Substitutions in a minibinder against Aste57867_19629

The target is the Aste57867_19629 protein from Aphanomyces stellatus.

Target sequence: MSTIKCVARVPMDLLTVQPPPPQHVPIDVSGHLMKRGKLNPAFQRRLFRLTDTELTYSRDGELRGAIPLAGILAVQPHVNESVARGLELVTRERTWIIAADDDADYSRWVDAICHQVPFDVVNILYRRMLQLPEVSDAGPNEVRLVLLPSYTVAETVVHIFECYENQVDAIRLHPHAAEDFVLQISDTTIVLGNGTMPLDNVEHVQYCLATKKTLCLTIVRPGGGNHQASMAQAPLTNELVF

Starting binder sequence: MRPRISASLQMFAAQLLRALEEFERDPNAKPPILIGGKVHYVTKEQFLVIYAQLMREYHRRRRRQRRR

In silico complex, binder last:
């Protein structure tokens, strides 16, 4: 299976500008987690408490330590075959390794901690991927994407709008704006008007895959001088489960 | 205020960010990625497929949140 490197044009006159949403109210969460000690490699049970500013842990009512949220550089899975549901909190002084008792607890704690830190890992990853040399020619109204051949036209439009919003913090799309648009192969008259069509049913996309060329797309309204849909064939699709 | 992203997507993205950093230092690296409780050592080509699948699911979830 291969990916498609794509540059998409998003004309500013097709977008609605909205203010960013207001900041969410902080939460106060507590519960027990297993924690590896600094000198002791065995996991020990601690009562954890998450506030607006720090994650503290205690034993028998006695405070044992605190992790200031402002000092957290990364929140990531602890990848170790011997440790189920492990989590790493990376700081300059130490990497804290903790583990949850079950999957629901793991999800609750990761959600709570990630909500309190000042960074969005998906957005950081997205912005780092934009620096790939394969897409170096993108302009101010363009977004760079990595697509699967199994993406439909409609999914690709949504993906382009979401990526563009991540590039420009002050712009929010109207919730249904993506439904009003289709794709045109850039600098051609070829319009991909069938929203349910997978990209790999399009002959030009097949050409880009075979030749490793960048797929260039433009978001357009249906009927804006458009004329012909591409030929279609149903592919087999494989997806990861998250 | 930003839309809340599920813990599973954030943790998966963290693995990919770490893997990307390894590829920037060594294009022939095989960084580990935990999928379904099993560790996979991935090539850059496999990494790109996994990234595209993550972004597909991330955008699907964000679209559902906005319709509310």
């Amino acid at each position: 299976m291969s990916t498609i490197k794509c540059v998409a044009r998003v004309p500013m006159d097709l977008l609605t500008v909205q203010p960013p949403p207001p900041q969410h109210v902080p939460i106060d969460v507590s519960g027990h987690l297993m924690k590896r000690g600094k000198l002791n490699p065995a996991f020990q049970r601690r009562l954890f408490r998450l506030t607006d500013t720090e994650l503290t842990y205690s034993r028998d009512g006695e405070l044992r330590g605190a992790i200031p949220l402002a000092g957290i550089l990364a929140v990531q899975p602890h990848v170790n075959e011997s440790v189920a549901r492990g989590l790493e909190l990376v700081t300059r002084e130490r990497t804290w390794i903790i583990a949850a008792d079950d999957d629901a607890d793991y999800s609750r704690w990761v959600d709570a901690i990630c909500h309190q830190v000042p960074f969005d890992v998906v957005n950081i990853l997205y912005r780092r991927m934009l620096q790939l040399p394969e897409v170096s020619d993108a302009g101010p109204n363009e977004v760079r994407l990595v697509l699967l051949p199994s993406y439909t036209v409609a999914e690709t439009v949504v993906h382009i709008f979401e990526c563009y919003e991540n590039q420009v913090d002050a712009i929010r799309l109207h919730p249904h704006a993506a439904e009003d648009f289709v794709l045109q192969i850039s600098d051609t008259t070829i319009v991909l008007g069938n929203g349910t069509m997978p990209l790999d049913n399009v002959e030009h996309v097949q050409y880009c895959l075979a030749t490793k060329k960048t797929l260039c797309l433009t978001i357009v309204r249906p009927g804006g001088g458009n004329h012909q849909a591409s030929m279609a064939q149903a592919p087999l699709t494989n997806e990861l489960v998250f | 205020m930003r839309p809340r992203i599920s813990a599973s997507l954030q943790m998966f993205a963290a693995q990919l960010l770490r893997a990307l950093e390894e590829f920037e230092r060594d294009p022939n690296a095989k960084p580990p990625i935990l999928i379904g409780g099993k560790v996979h050592y991935v090539t850059k080509e496999q990494f790109l497929v996994i990234y595209a699948q993550l972004m597909r699911e991330y955008h699907r979830r964000r679209r559902r949140q906005r319709r509310r």

Every structure and every effect on binding described here is a computational prediction, not a measurement.

The first variant is A7G, in the binder's first helix, where the alanine rests against target V110 and D111. The binder with A7G is predicted to outbind the starting design and becomes the running best. The glycine backbone hydrogen-bonds to target D111, and the backbone of binder V39 gains a hydrogen bond to target E81. Removing the methyl group probably lets the helix approach D111 more closely.

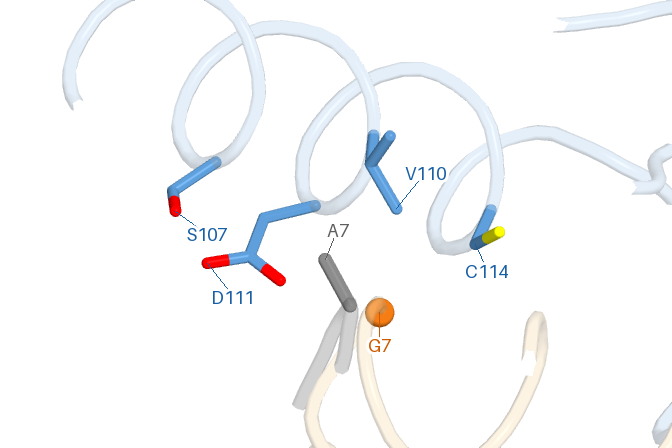
A7G beside target V110, D111 and C114, with the old residue in gray, the new one in orange and the target's residues in blue. Throughout, dashed lines are the polar contacts of just the one model drawn; the description keeps to bonds found in a majority of the models.

L17K replaces a first-helix leucine that lies against target I124, L125 and R128. As a result, predicted affinity falls sharply, and the leucine stays. The binder can no longer be placed reliably, so the new contacts are unknown. A positive charge would presumably sit badly between aliphatic side chains and an arginine.

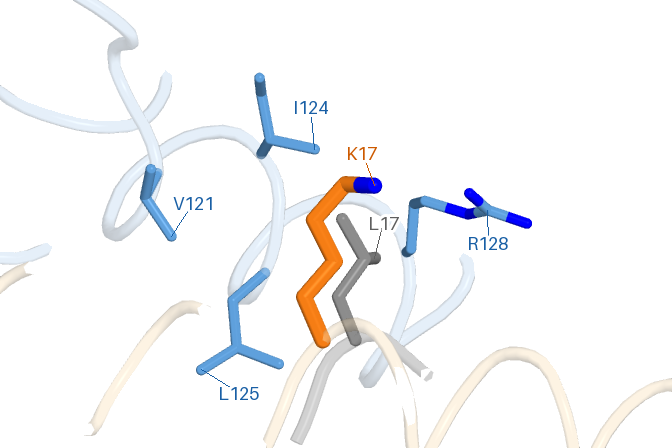
L17K with target V121, I124, L125 and R128.

L16I changes the neighboring leucine, which touches target L125. Scored against the running best, its predicted binding is judged far worse. The isoleucine still reaches L125, but binder A13 loses target V122 and binder V49 loses target T3, even as binder H59 gains hydrogen bonds. Branching close to the backbone may disturb how the helix sits, though the contacts hardly explain so large a drop.

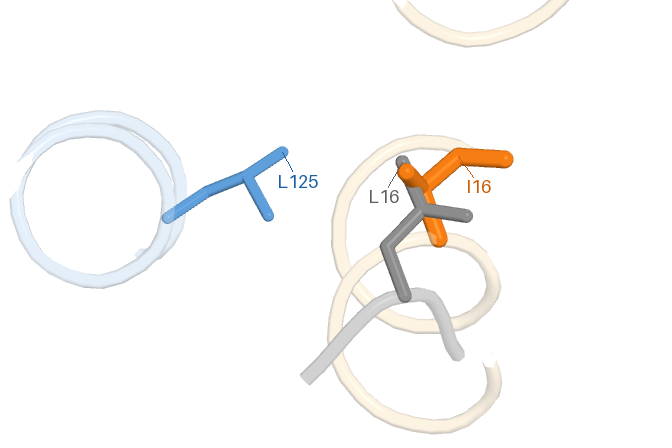
L16I next to target L125.

A14K puts a lysine in the first helix where an alanine meets target Q76. With it, the binder is expected to bind much less avidly. The lysine touches target Q76 and V121, and other binder residues pick up L240 and F242 at the end of the target chain. Despite these added contacts, a long, charged side chain seems a poor fit here.

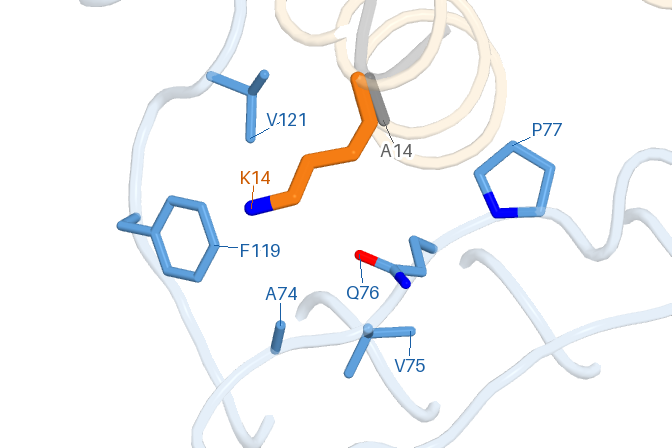
A14K with target V75, Q76, P77 and V121.

A14I swaps the same alanine, against target Q76, for a branched hydrophobic residue. This binder is predicted to underperform the running best. The isoleucine reaches target Q76, P77 and V121, but binder L17 loses target I124, and binder L34 and V39 lose target V79. Since charged and hydrophobic replacements both do worse, size is the likely problem, and alanine is kept.

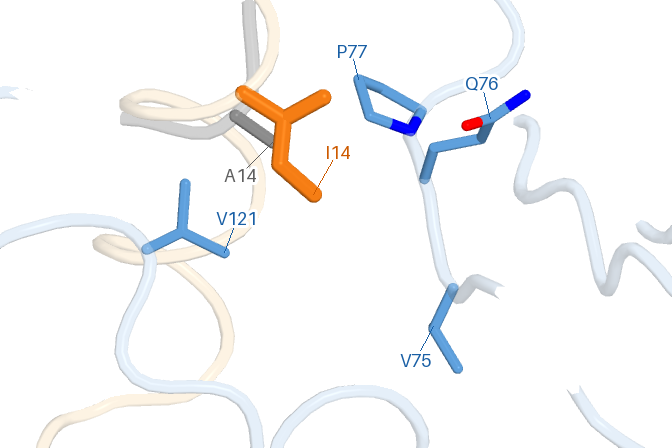
A14I with target V75, Q76, P77 and V121.

L17F+H59N alters both helices: L17 lies on target I124, L125 and R128, while H59, in the second helix, lies on target H159 and E162. Computed affinity decreases steeply, and neither substitution is kept. No dependable binding geometry emerges. The ring may be too bulky for the leucine's place, but its effect cannot be separated from that of H59N.

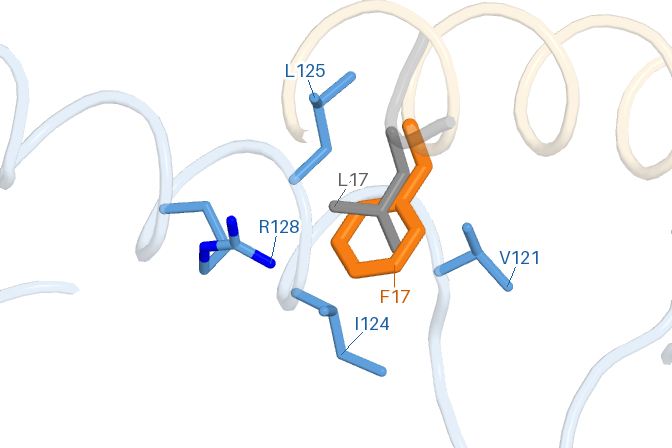
L17F, with the variant superposed on the earlier design's pose, near target I124, L125 and R128.

L54F enlarges a second-helix leucine that only grazes target L125. Its modelled binding is judged better than that of the running best, so it is carried forward with A7G. The phenylalanine settles against target V122, while binder L34 loses target V79 and binder V39 loses target E81. The larger ring may reach hydrophobic surface that leucine misses.

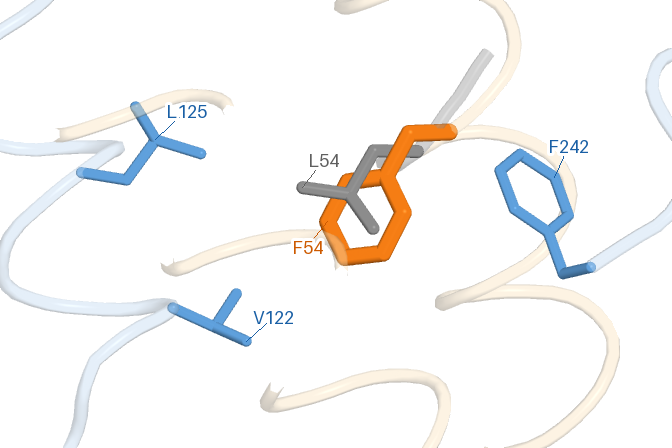
L54F with target V122, L125 and F242.

Q10E+R18F changes two polar residues in the first helix. Q10 rests on target C114 and V121; R18 lies along target Q76, hydrogen-bonds to the P77 backbone and forms a salt bridge with E88. With this pair, the binder is expected to hold the target far less avidly, and both are dropped. Its placement is uncertain. Phenylalanine cannot make the arginine's polar bonds, and glutamate brings charge to a nonpolar patch, so either could be responsible.

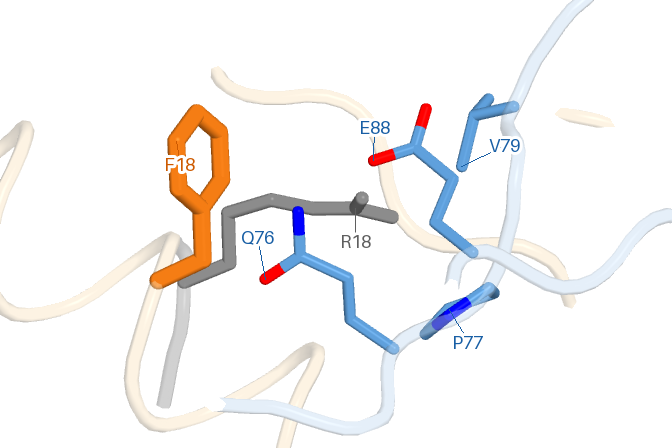
R18F with target Q76, P77, V79 and E88.

A52R+H59F falls in the second helix. A52 touches target L148 and hydrogen-bonds through its backbone to target Y151, while H59 contacts target H159 and E162, with a hydrogen bond to the former. The binder with both is predicted to outbind the running best, and takes its place.

The binder shifts on the target. R52 hydrogen-bonds to the backbone of target E134, which binder L48 now touches too, and F59 nestles among target V17, Y126, P140 and I171. Binder R56 and R60 give up their salt bridges to target E155. A hydrophobic seat for the ring and the new contacts at E134 plausibly outweigh that loss, but neither substitution can be credited alone.

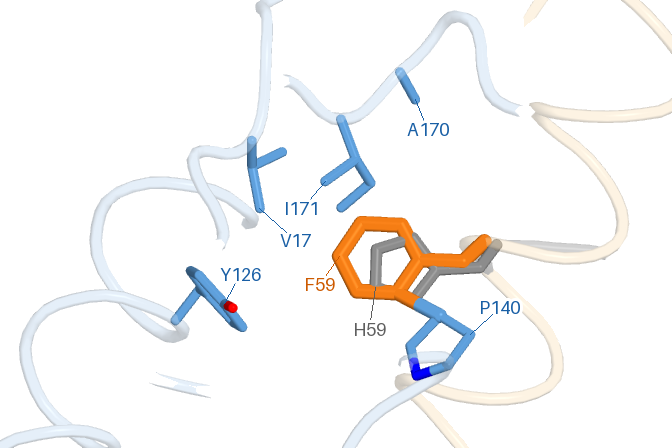
H59F, with the old binder superposed on the new pose, among target V17, Y126, P140 and I171.

A13S adds a hydroxyl to a first-helix alanine facing target V121 and V122. As a result, predicted affinity decreases, and alanine stays. Serine keeps both contacts, and binder V39 regains target E81. The likely cost is holding a polar group against valine side chains that offer it no hydrogen bond.

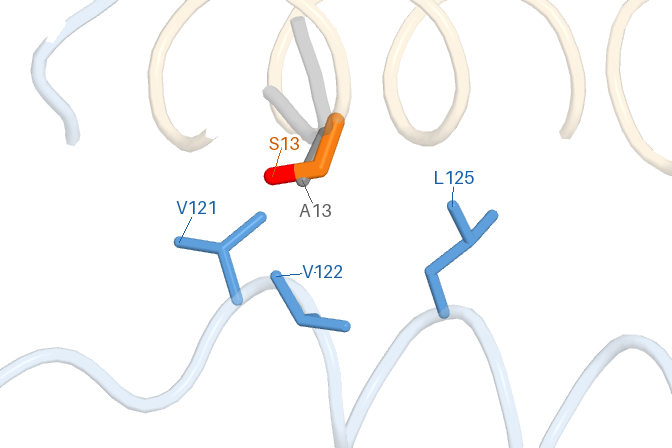
A13S with target V121, V122 and L125.

F54I revisits the second-helix phenylalanine, which in the running best only brushes target V122 and L125. Its computed binding is judged worse, so F54 remains. Isoleucine makes no consistent contact, and the binder shifts, with Q10 gaining hydrogen bonds to target D120 and the V121 backbone. Phenylalanine has now outranked both leucine and isoleucine, suggesting that the ring helps position the helices, although its light contacts do not establish this.

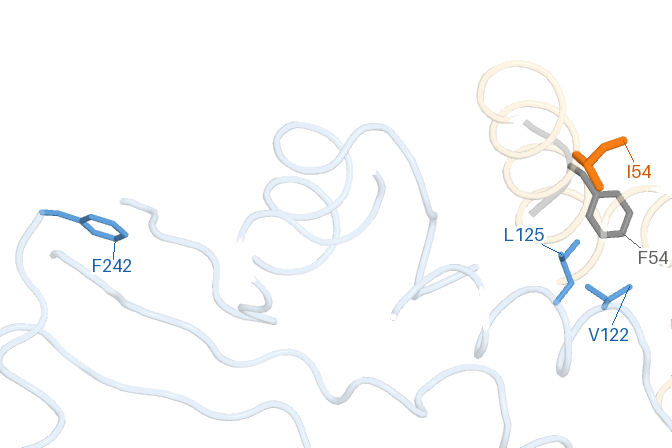
F54I with target V122, L125 and F242.

R2K exchanges basic residues in the binder's N-terminal loop, where the arginine scarcely reaches target Q23. With it, the binder is expected to bind much as before, and the running best is unchanged. The lysine lies against target H115 instead. This end of the chain is probably mobile and contributes little either way.

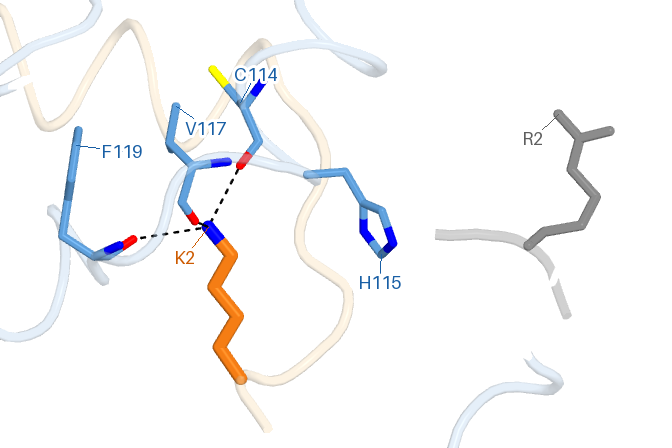
R2K, with the old binder superposed on the new pose, near target C114, H115, V117 and F119.

S8A removes the hydroxyl from a first-helix serine that skims target V110 and D111. The binder with S8A is predicted to roughly match the running best and is not adopted. Alanine makes the same marginal contacts, as one might expect at the rim of the interface.

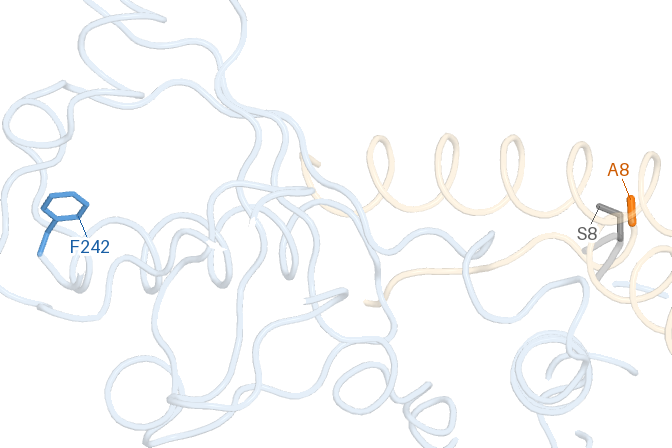
S8A with target F242.

G7A restores the starting alanine where the glycine backbone hydrogen-bonds to target D111. Modelled affinity decreases as a result, and glycine is retained. Alanine presses on target D111 and C114 without that bond, the binder shifts, and its Q10 loses target C114. This agrees with the first variant: even a methyl group appears to hinder close approach.

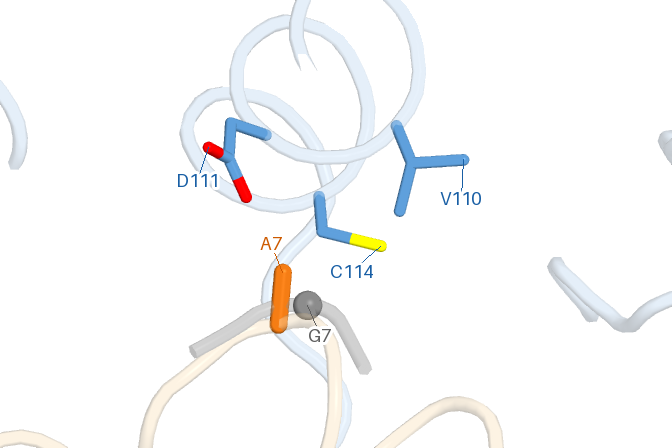
G7A with target V110, D111 and C114.

M11L replaces a first-helix methionine lodged among target V75, Q76, P77, V110 and C114. Against the running best, its predicted binding is judged about equivalent, and methionine stays. Leucine keeps most of these contacts, trading target C114 for L87 and Y106, and binder Q10 gains a hydrogen bond to the target V121 backbone. The pocket seems to accept either hydrophobic shape.

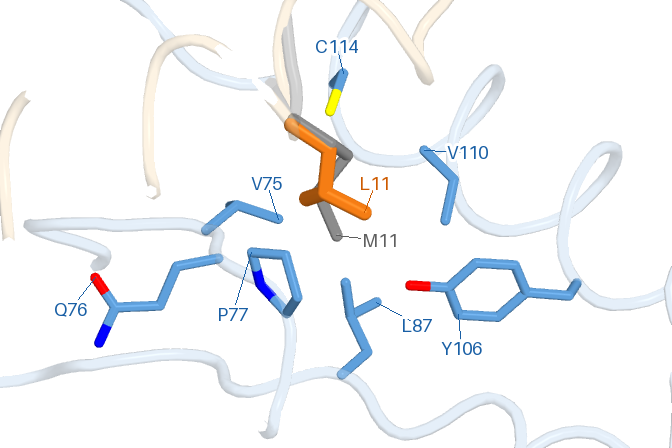
M11L among target V75, Q76, P77, L87, Y106, V110 and C114.

A13Y places a large aromatic residue where the first-helix alanine meets target V121 and V122. With it, the binder is predicted to bind far less avidly, and the substitution is discarded. There is no reliable placement to inspect, but the ring probably cannot fit. Together with A13S, this suggests a site for something both small and nonpolar.

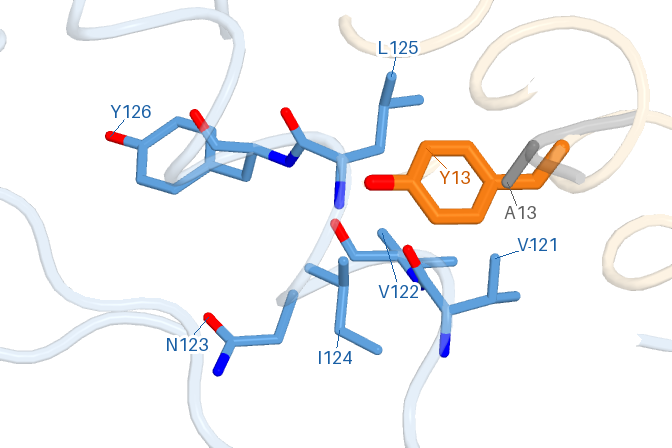
A13Y, with the variant superposed on the earlier design's pose, near target V121, V122 and L125.

The best design overall is A7G+A52R+L54F+H59F. Its predicted binding is far better than that of the starting design, and its interface is modelled with confidence.

Final binder sequence: MRPRISGSLQMFAAQLLRALEEFERDPNAKPPILIGGKVHYVTKEQFLVIYRQFMREYFRRRRRQRRR

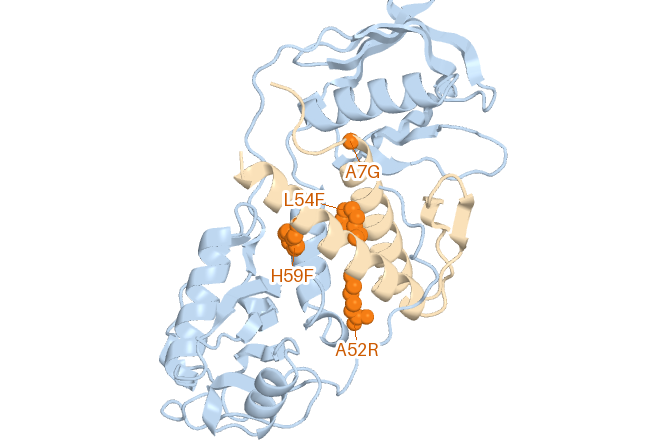
The final complex, with the target in pale blue, the binder in pale orange and the side chains that differ from the start as orange spheres.

The predictions favor a first helix that lies close to the target, with glycine at binder position 7 against target D111, alanine at 13 against V121 and V122, and alanine at 14 against Q76. Hydrophobic side chains fill the spaces around them: methionine or leucine at 11 near target V75 and V110, and leucines at 16 and 17 on target L125. Salt bridges flank this core, from binder R18 to target E88 and from binder E21 and E24 to target R128, though none is tested alone.

In the second helix, the predictions favor phenylalanine at 54 and, as a pair, arginine at 52 by the target E134 backbone and phenylalanine at 59 among target V17, Y126, P140 and I171. Conservative substitutions at binder positions 2 and 8 make little difference. What the predictions disfavor is added bulk at 7, 13 or 14, a hydroxyl at 13, isoleucine at 16 and lysine at 17.